The binder covered a surface made of an exposed β-strand, a neighboring helix and loop, and a proline-rich tail on a PCC domain-containing protein from Cyanophyceae.

Target sequence: MKGTSDDRRDPPTASSLARGGSAQELEAMAKADPRLWGFIVCGIGSLESAVLRFADQAEAVLLTGPQEVVSMAGSVSCDGAHLHLVVADAVERTRGGQLCHGSRVRTTMEMLLMCPEGWALGRERDPATGHLELTISPSLPRRPPLPGSPG

Starting 93-residue minibinder: HYFLLVIIQADNQEKKLKKAKKELEKRLEKFKKEGIIKDFEVTYAGYQGENKKYLFFYFIVKIIAPDGEPYYAHALVKMKKDGKVEEIFIWNY

Computed backbone of the complex, before any changes:
Amino acid sequence: MKGTSDDRRDPPTASSLARGGSAQELEAMAKADPRLWGFIVCGIGSLESAVLRFADQAEAVLLTGPQEVVSMAGSVSCDGAHLHLVVADAVERTRGGQLCHGSRVRTTMEMLLMCPEGWALGRERDPATGHLELTISPSLPRRPPLPGSPG
Amino acid sequence: HYFLLVIIQADNQEKKLKKAKKELEKRLEKFKKEGIIKDFEVTYAGYQGENKKYLFFYFIVKIIAPDGEPYYAHALVKMKKDGKVEEIFIWNY
Repeated sequence: MKGTSDDRRDPPTASSLARGGSAQELEAMAKADPRLWGFIVCGIGSLESAVLRFADQAEAVLLTGPQEVVSMAGSVSCDGAHLHLVVADAVERTRGGQLCHGSRVRTTMEMLLMCPEGWALGRERDPATGHLELTISPSLPRRPPLPGSPG
Repeated sequence: HYFLLVIIQADNQEKKLKKAKKELEKRLEKFKKEGIIKDFEVTYAGYQGENKKYLFFYFIVKIIAPDGEPYYAHALVKMKKDGKVEEIFIWNY
């Protein structure tokens, strides 16, 4: 079970820093229900620091200090999150890139997802090419509501 | 299509989140005892935030139906500031 074994509040480690990241939290939600996938319509928030990968760079860069999330776009599924965001720091520098793990929320992050109905998204390795390929399949049928369901 | 609001809080209210999870699990154990479900596993637990009166906690639950087939439910636990659970909403899709 992902994430539960690392709940202890020990001194900061690479594992504890990764657990608190906004991308990891979103990925944890998507892995918790494989029918939950979608596209980021918009997102705002603040980060304690940001780990971004910039264009044509192999490695992500840690932007230290508080970052204001001005813009966010991307997608999420059980295979992971792919997020691009624009952040502004305390000295008014604005930078944009791909959000990587380790970017911890400072106060709150709010995102609106648009989730298609009736389909599940996944990835399978194509034996002919060796690459992970997008798969799309029908979702399982709905079950009757449990007692205590809204409305 | 449907829309989902995802909220991530820096302070995840660990003690109250655990209490909310336990109260949800009590409800699900009752369903299991009554034969409404065969088994369950909470696969996501998170603090959503608060208003003036309540704290809100969100969960995803893998459920095994009586026929043995898995499905997923989502839950929202509404808790008063003193820690008393006010309501538990559970839905599946």

All structures and binding outcomes were predicted computationally from a model's assessment of the interface, and none was measured. Initially, the binder's first strand paired with target residues Met109 to Cys115, its sheet lay against target Met29 and Ala32, and its C-terminal end met the target's tail. Each step mutated the incumbent, the best design up to that point.

Step 1 changed Asn92, a binder loop residue hydrogen-bonded to the backbone of target Arg143 and Pro144, to Gln. The mutation was predicted to be beneficial and was kept. Gln92 preserved both bonds, rested against Arg143 and added a backbone hydrogen bond to target Arg142, suggesting that the longer amide fitted the tail better.

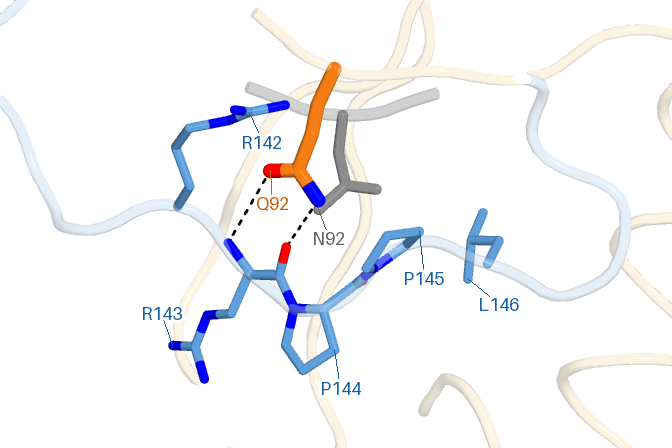
Asn92 to Gln near target Arg142, Arg143 and Pro144, with the old side chain gray, the new one orange and target residues blue. These views use one predicted model apiece and draw its polar contacts as dashes; the text goes by what most predictions agree on, which may be fewer bonds.

Step 2 combined Val6 to Met, Tyr72 to His and His74 to Phe. First-strand Val6 touched target Leu26, Met29, Met111 and Leu113; on the fourth strand, Tyr72 covered target Ala32 to Pro34 and His74 hydrogen-bonded to Asp33. The set was predicted to be strongly deleterious. No reliable binding mode emerged, perhaps reflecting crowding or loss of the Asp33 bond.

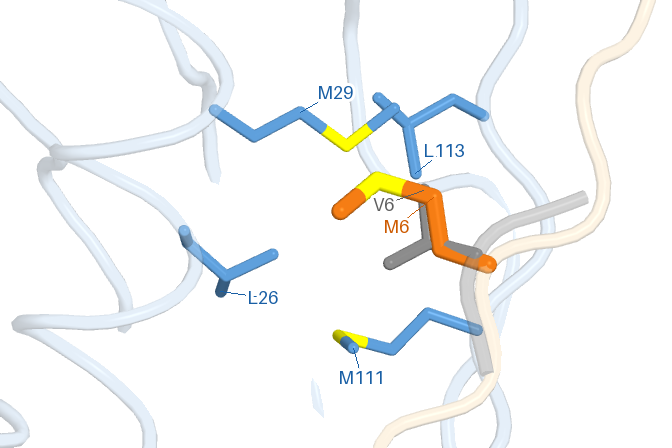
Val6 to Met among target Leu26, Met29, Met111 and Leu113.

Step 3 mutated Tyr2 to Val, Ile8 to Tyr and Ile60 to Val. These strand residues had contacted, respectively, target Cys115 and Glu117; Ser22, Glu25, Val105 and Met111; and Met29, Ala32 and Asp33. The predicted effect was strongly deleterious, and the binder could not be placed with confidence. Tyrosine may have been too bulky at position 8.

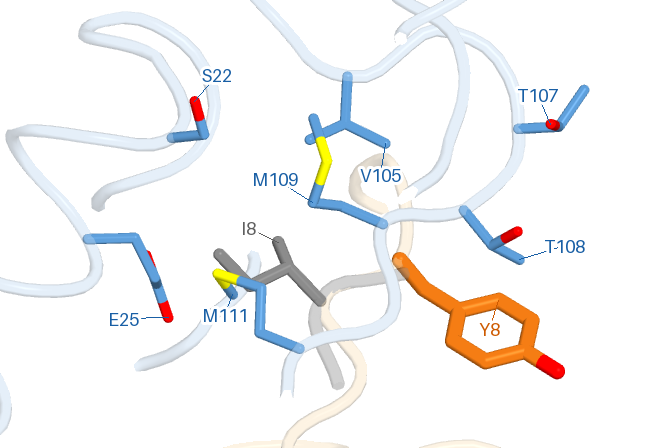
Ile8 to Tyr near target Ser22, Glu25, Val105 and Met111.

Step 4 introduced Ala10 to Ile, Tyr44 to Glu and His74 to Lys. Loop residue Ala10 lay against target Val105 to Thr107, while Tyr44 and His74 hydrogen-bonded to target Glu25 and Asp33, respectively. Together they were predicted to be strongly deleterious. The complex was uncertain, but repulsion between binder Glu44 and target Glu25 was a plausible contributor.

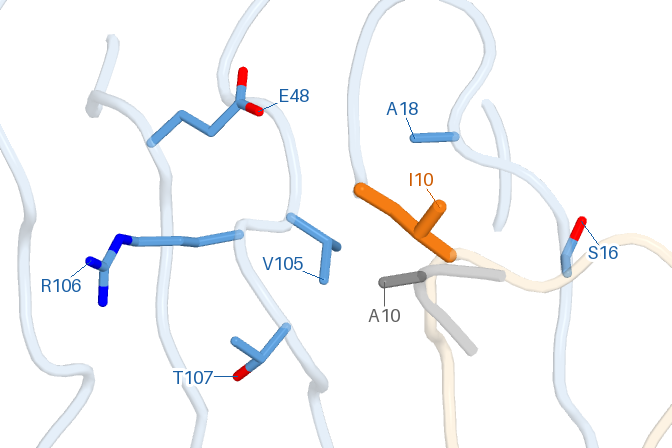
Ala10 to Ile beside target Val105, Arg106 and Thr107.

Step 5 paired Glu41 to Asp, at a second-strand site lacking stable target contact, with Tyr58 to Leu, where the third strand met target Met29. The pair was predicted to be deleterious. Leu58 only grazed Met29, and binder His74 lost its bond to target Asp33. The aromatic ring probably reached the methionine better.

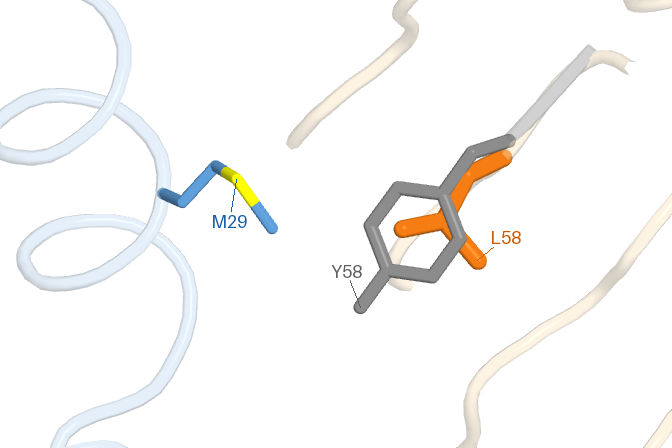
Tyr58 to Leu beside target Met29.

Step 6 changed His1 to Met, Ile8 to Arg and Tyr93 to Phe. His1 touched target Met114, Ile8 sat against target Val105 and Met111, and Tyr93 brushed target Arg142. A strongly deleterious effect was predicted, with no dependable complex. Burying a charge at position 8 may have been costly.

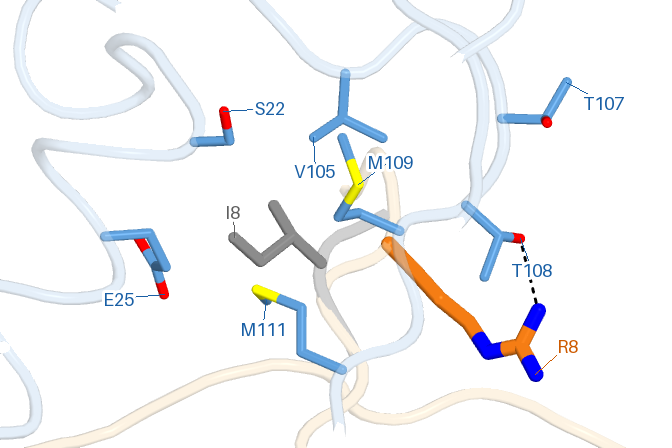
Ile8 to Arg near target Glu25, Val105 and Met111.

Step 7 comprised Val6 to Ser, Ile7 to Leu and Thr43 to Ile. Val6 occupied the hydrophobic patch around target Met111, Ile7 touched target Glu110, and second-strand Thr43 hydrogen-bonded to the backbone of target Ala32. The combination was predicted to be strongly deleterious and left the binder's placement uncertain. Small, polar serine probably suited the patch poorly.

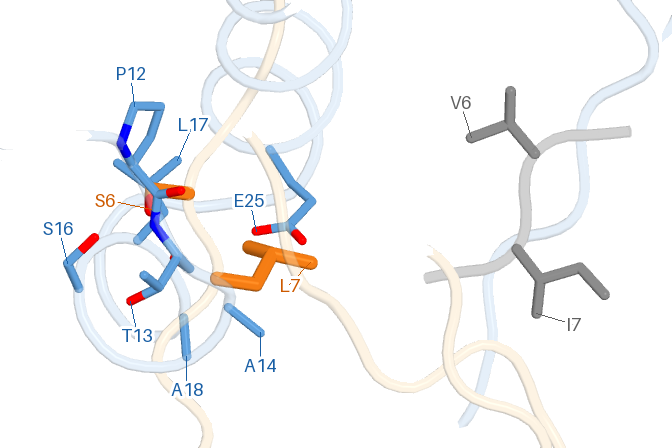
Val6 to Ser and Ile7 to Leu, overlaid on the earlier design's pose, with target Leu17, Ala18 and Glu25.

Step 8 changed only Thr43, the partner of target Ala32, to Lys. This was predicted to be neutral, and the incumbent stayed. Lys43 still touched Ala32 without the hydrogen bond, suggesting that the bond was dispensable.

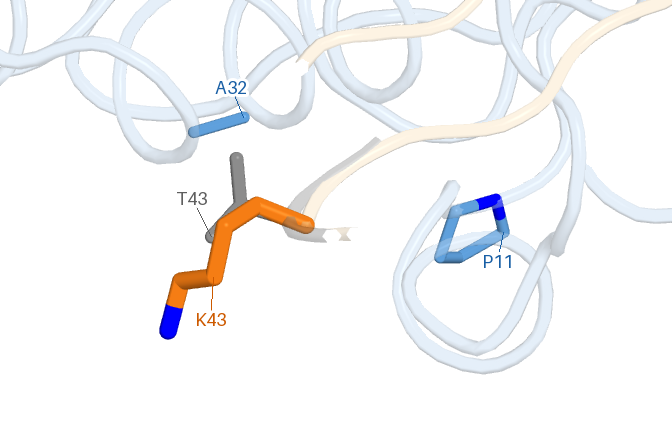
Thr43 to Lys near target Pro11 and Ala32.

Step 9 mutated Ile7 to Tyr, beside target Glu110, and Ile8 to Leu, between the target's helix and strand. The prediction was deleterious. Both positions retained their partners and Leu8 added packing with target Met109, but binder Val6 lost target Leu26 and binder Gln92 lost its bond to target Pro144. The new shapes may have shifted the strand's seating.

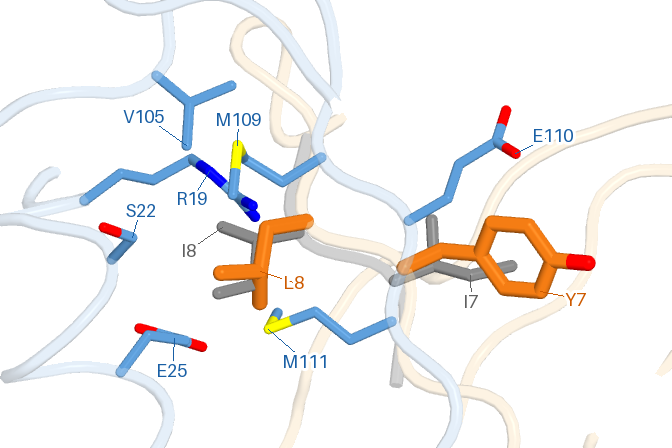
Ile7 to Tyr and Ile8 to Leu near target Met109, Glu110 and Met111.

Step 10 combined Thr43 to Leu, Tyr44 to His and His74 to Phe, replacing the hydrogen-bond partners of target Ala32, Glu25 and Asp33. These mutations were predicted to be strongly deleterious. Without a trustworthy structure, the combined loss of polar contacts was only a possible cause.

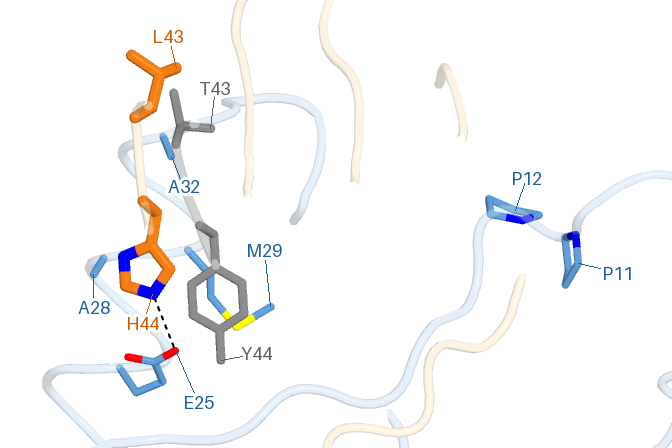
Thr43 to Leu and Tyr44 to His near target Glu25, Met29 and Ala32.

Step 11 introduced Phe3 to Tyr, Glu14 to Gln and Gln92 to Phe. Phe3 touched target Val41, Leu112 and Met114, helical Glu14 had no persistent partner, and Gln92 bonded to the target's tail. The set was predicted to be deleterious. Tyr3 kept the same neighbors, whereas Phe92 traded its hydrogen bonds for packing against target Pro145 and Leu146, a likely source of the penalty.

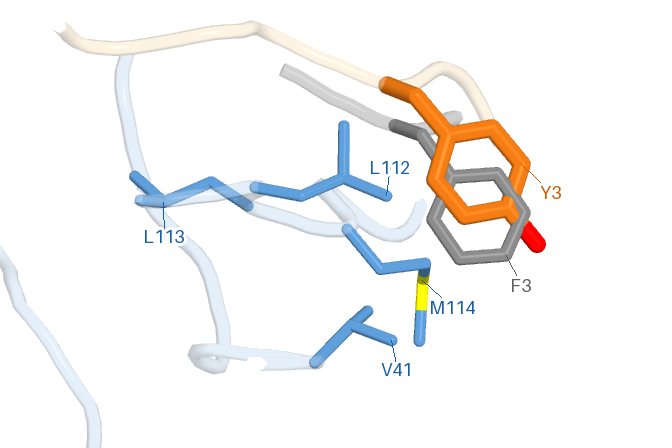
Phe3 to Tyr against target Val41, Leu112 and Met114.

Step 12 changed Thr43, bonded to target Ala32, to Val. The mutation was predicted to be deleterious. Valine kept the packing and lost the bond, but so had the neutral lysine, so the contacts did not explain the difference.

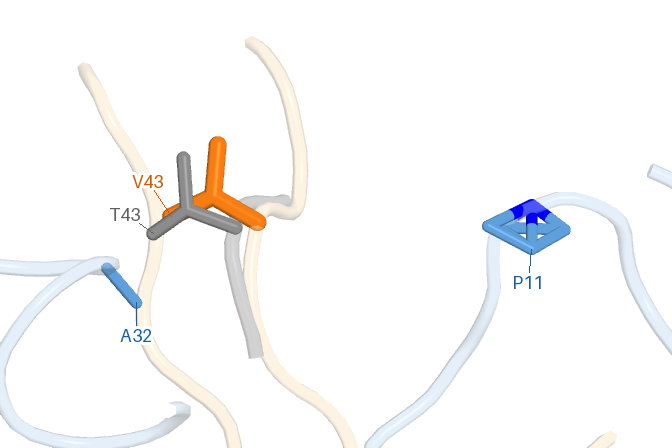
Thr43 to Val near target Pro11 and Ala32.

Step 13 mutated Tyr72, which lay across target Ala32, Asp33 and Pro34, to Arg. This alone was predicted to be strongly deleterious, yielding no credible binding mode. Despite the nearby acid, that surface apparently preferred a flat ring to a flexible cation.

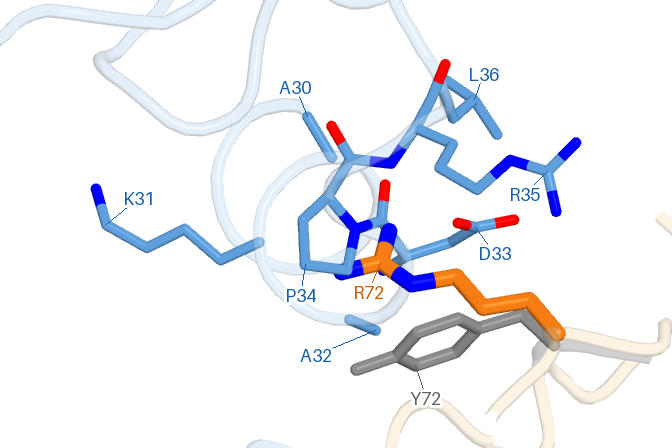
Tyr72 to Arg, overlaid on the earlier design's pose, with target Ala32, Asp33 and Pro34.

Step 14 changed His1 to Phe, beside target Met114, and Tyr2 to Phe, beside target Cys115 and Glu117. Predicted to be beneficial, the pair entered the incumbent. Phe1 additionally reached target Cys115 and Pro116, while Phe2 left Glu117 for target Arg35 and Leu36 and kept its backbone pairing. Greater hydrophobicity probably helped seat this end of the strand.

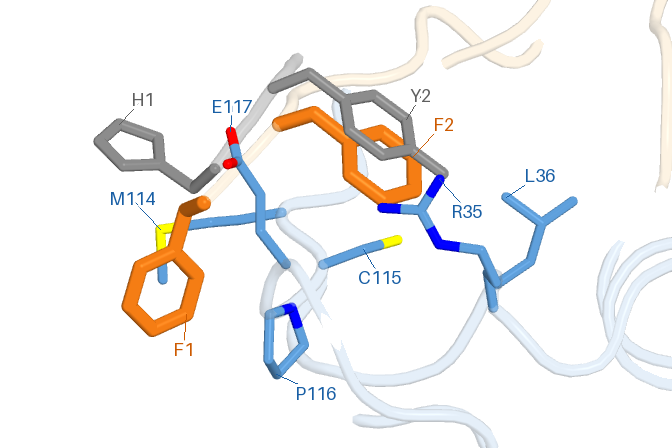
His1 to Phe and Tyr2 to Phe near target Arg35, Leu36, Met114 and Cys115.

Step 15 comprised Ile8 to Val, Tyr71 to Val and Phe89 to Tyr. Ile8 bridged the target's helix and strand, Tyr71 touched target Arg143, and Phe89 touched target Pro150. The predicted outcome was strongly deleterious. Val71 retained its partner, but Val8 no longer reached target Ser22 or Met111 and Tyr89 had no lasting contact, suggesting underpacking.

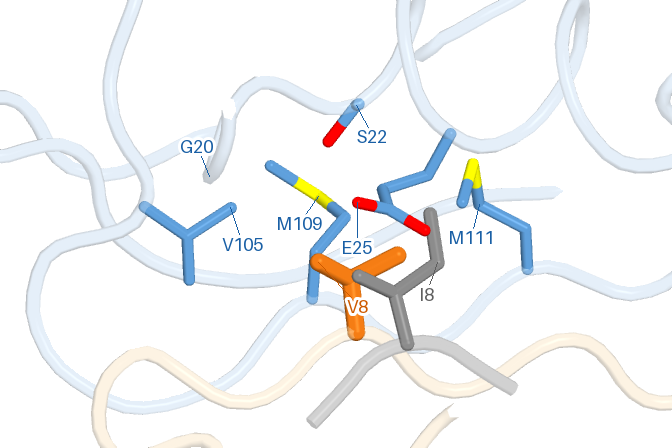
Ile8 to Val near target Ser22, Glu25, Val105 and Met111.

Step 16 introduced Ala10 to Asn beside target Val105 to Thr107, Tyr44 to Asp beside target Glu25, Ala28 and Met29, and Tyr71 to Ile beside target Arg143. The trio was predicted to be strongly deleterious, and its docking was unresolved. As in step 4, crowding at position 10 or an acid facing Glu25 could have contributed.

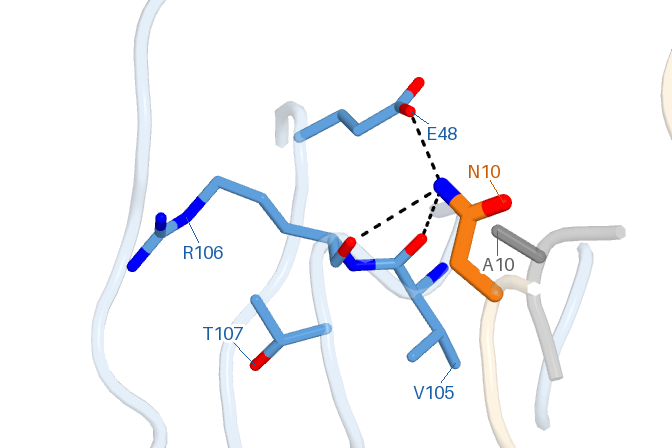
Ala10 to Asn beside target Val105, Arg106 and Thr107.

Step 17 mutated Phe3 to Leu, Glu69 to Ile and Tyr93 to Pro. Phe3 contacted target Leu112 and Met114, Glu69 touched target Leu140, and Tyr93 made a backbone hydrogen bond to target Arg35. The set was predicted to be beneficial and was carried forward. Those contacts persisted, while Pro93 added packing against Arg35 and a backbone bond to target Arg142. A stiffer terminus or a nonpolar neighbor for Leu140 may have helped.

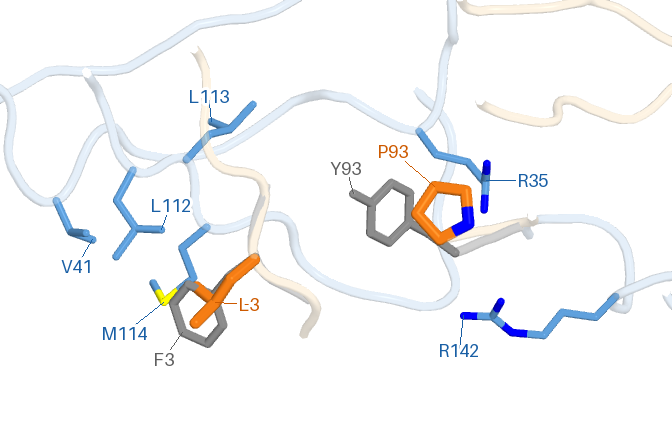
Phe3 to Leu and Tyr93 to Pro with target Arg35, Leu112, Met114 and Arg142.

Step 18 combined Phe31 to Asn, Thr43 to Asn and Tyr71 to Trp. Helical Phe31 touched target Leu146 and Pro147, Thr43 bonded to target Ala32, and Tyr71 lay against target Arg143. The mutations were predicted to be beneficial and were adopted. Asn31 hydrogen-bonded to the Pro147 backbone, Asn43 maintained the Ala32 bond, and Trp71 spanned Arg143 and Leu146. Binder Arg27 also bonded to target Gly148, suggesting a better hold on the tail, although no mutation's share was isolated.

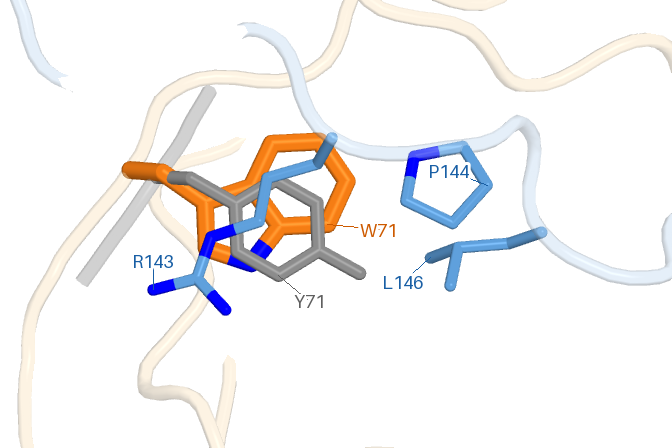
Tyr71 to Trp near target Arg143, Pro144 and Leu146.

The best design carried the mutations of steps 1, 14, 17 and 18, which together were predicted to be strongly beneficial relative to the start. Its interface was modelled with confidence.

Final sequence: FFLLLVIIQADNQEKKLKKAKKELEKRLEKNKKEGIIKDFEVNYAGYQGENKKYLFFYFIVKIIAPDGIPWYAHALVKMKKDGKVEEIFIWQP

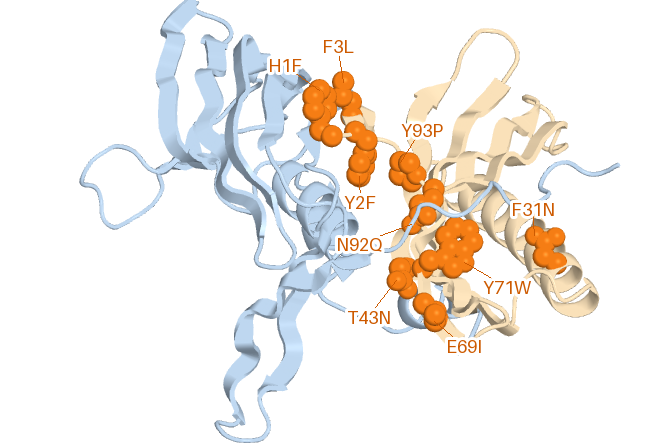
The final complex, with the target pale blue, the binder pale orange and side chains that differ from the start as orange spheres.

Overall, the predictions favored a binder strand paired with the target's exposed strand and lined with nonpolar side chains: Phe1, Phe2, Leu3, Leu4, Val6 and Ile8, followed by a small Ala10. Against the target's helix and loop, they favored aromatic Tyr44, Tyr58 and Tyr72, a polar residue at position 43, and His74 as a partner for target Asp33. The tail was best served by the binder's broad Trp71 ring, backbone-binding amides at positions 31 and 92, and a terminal proline. The clearest changes to avoid were Arg at binder position 72 and, less severely, Val at 43. Reshaping positions 6, 8 or 10, placing an acid at 44 and replacing His74 were also disfavored, though only ever tested alongside other mutations.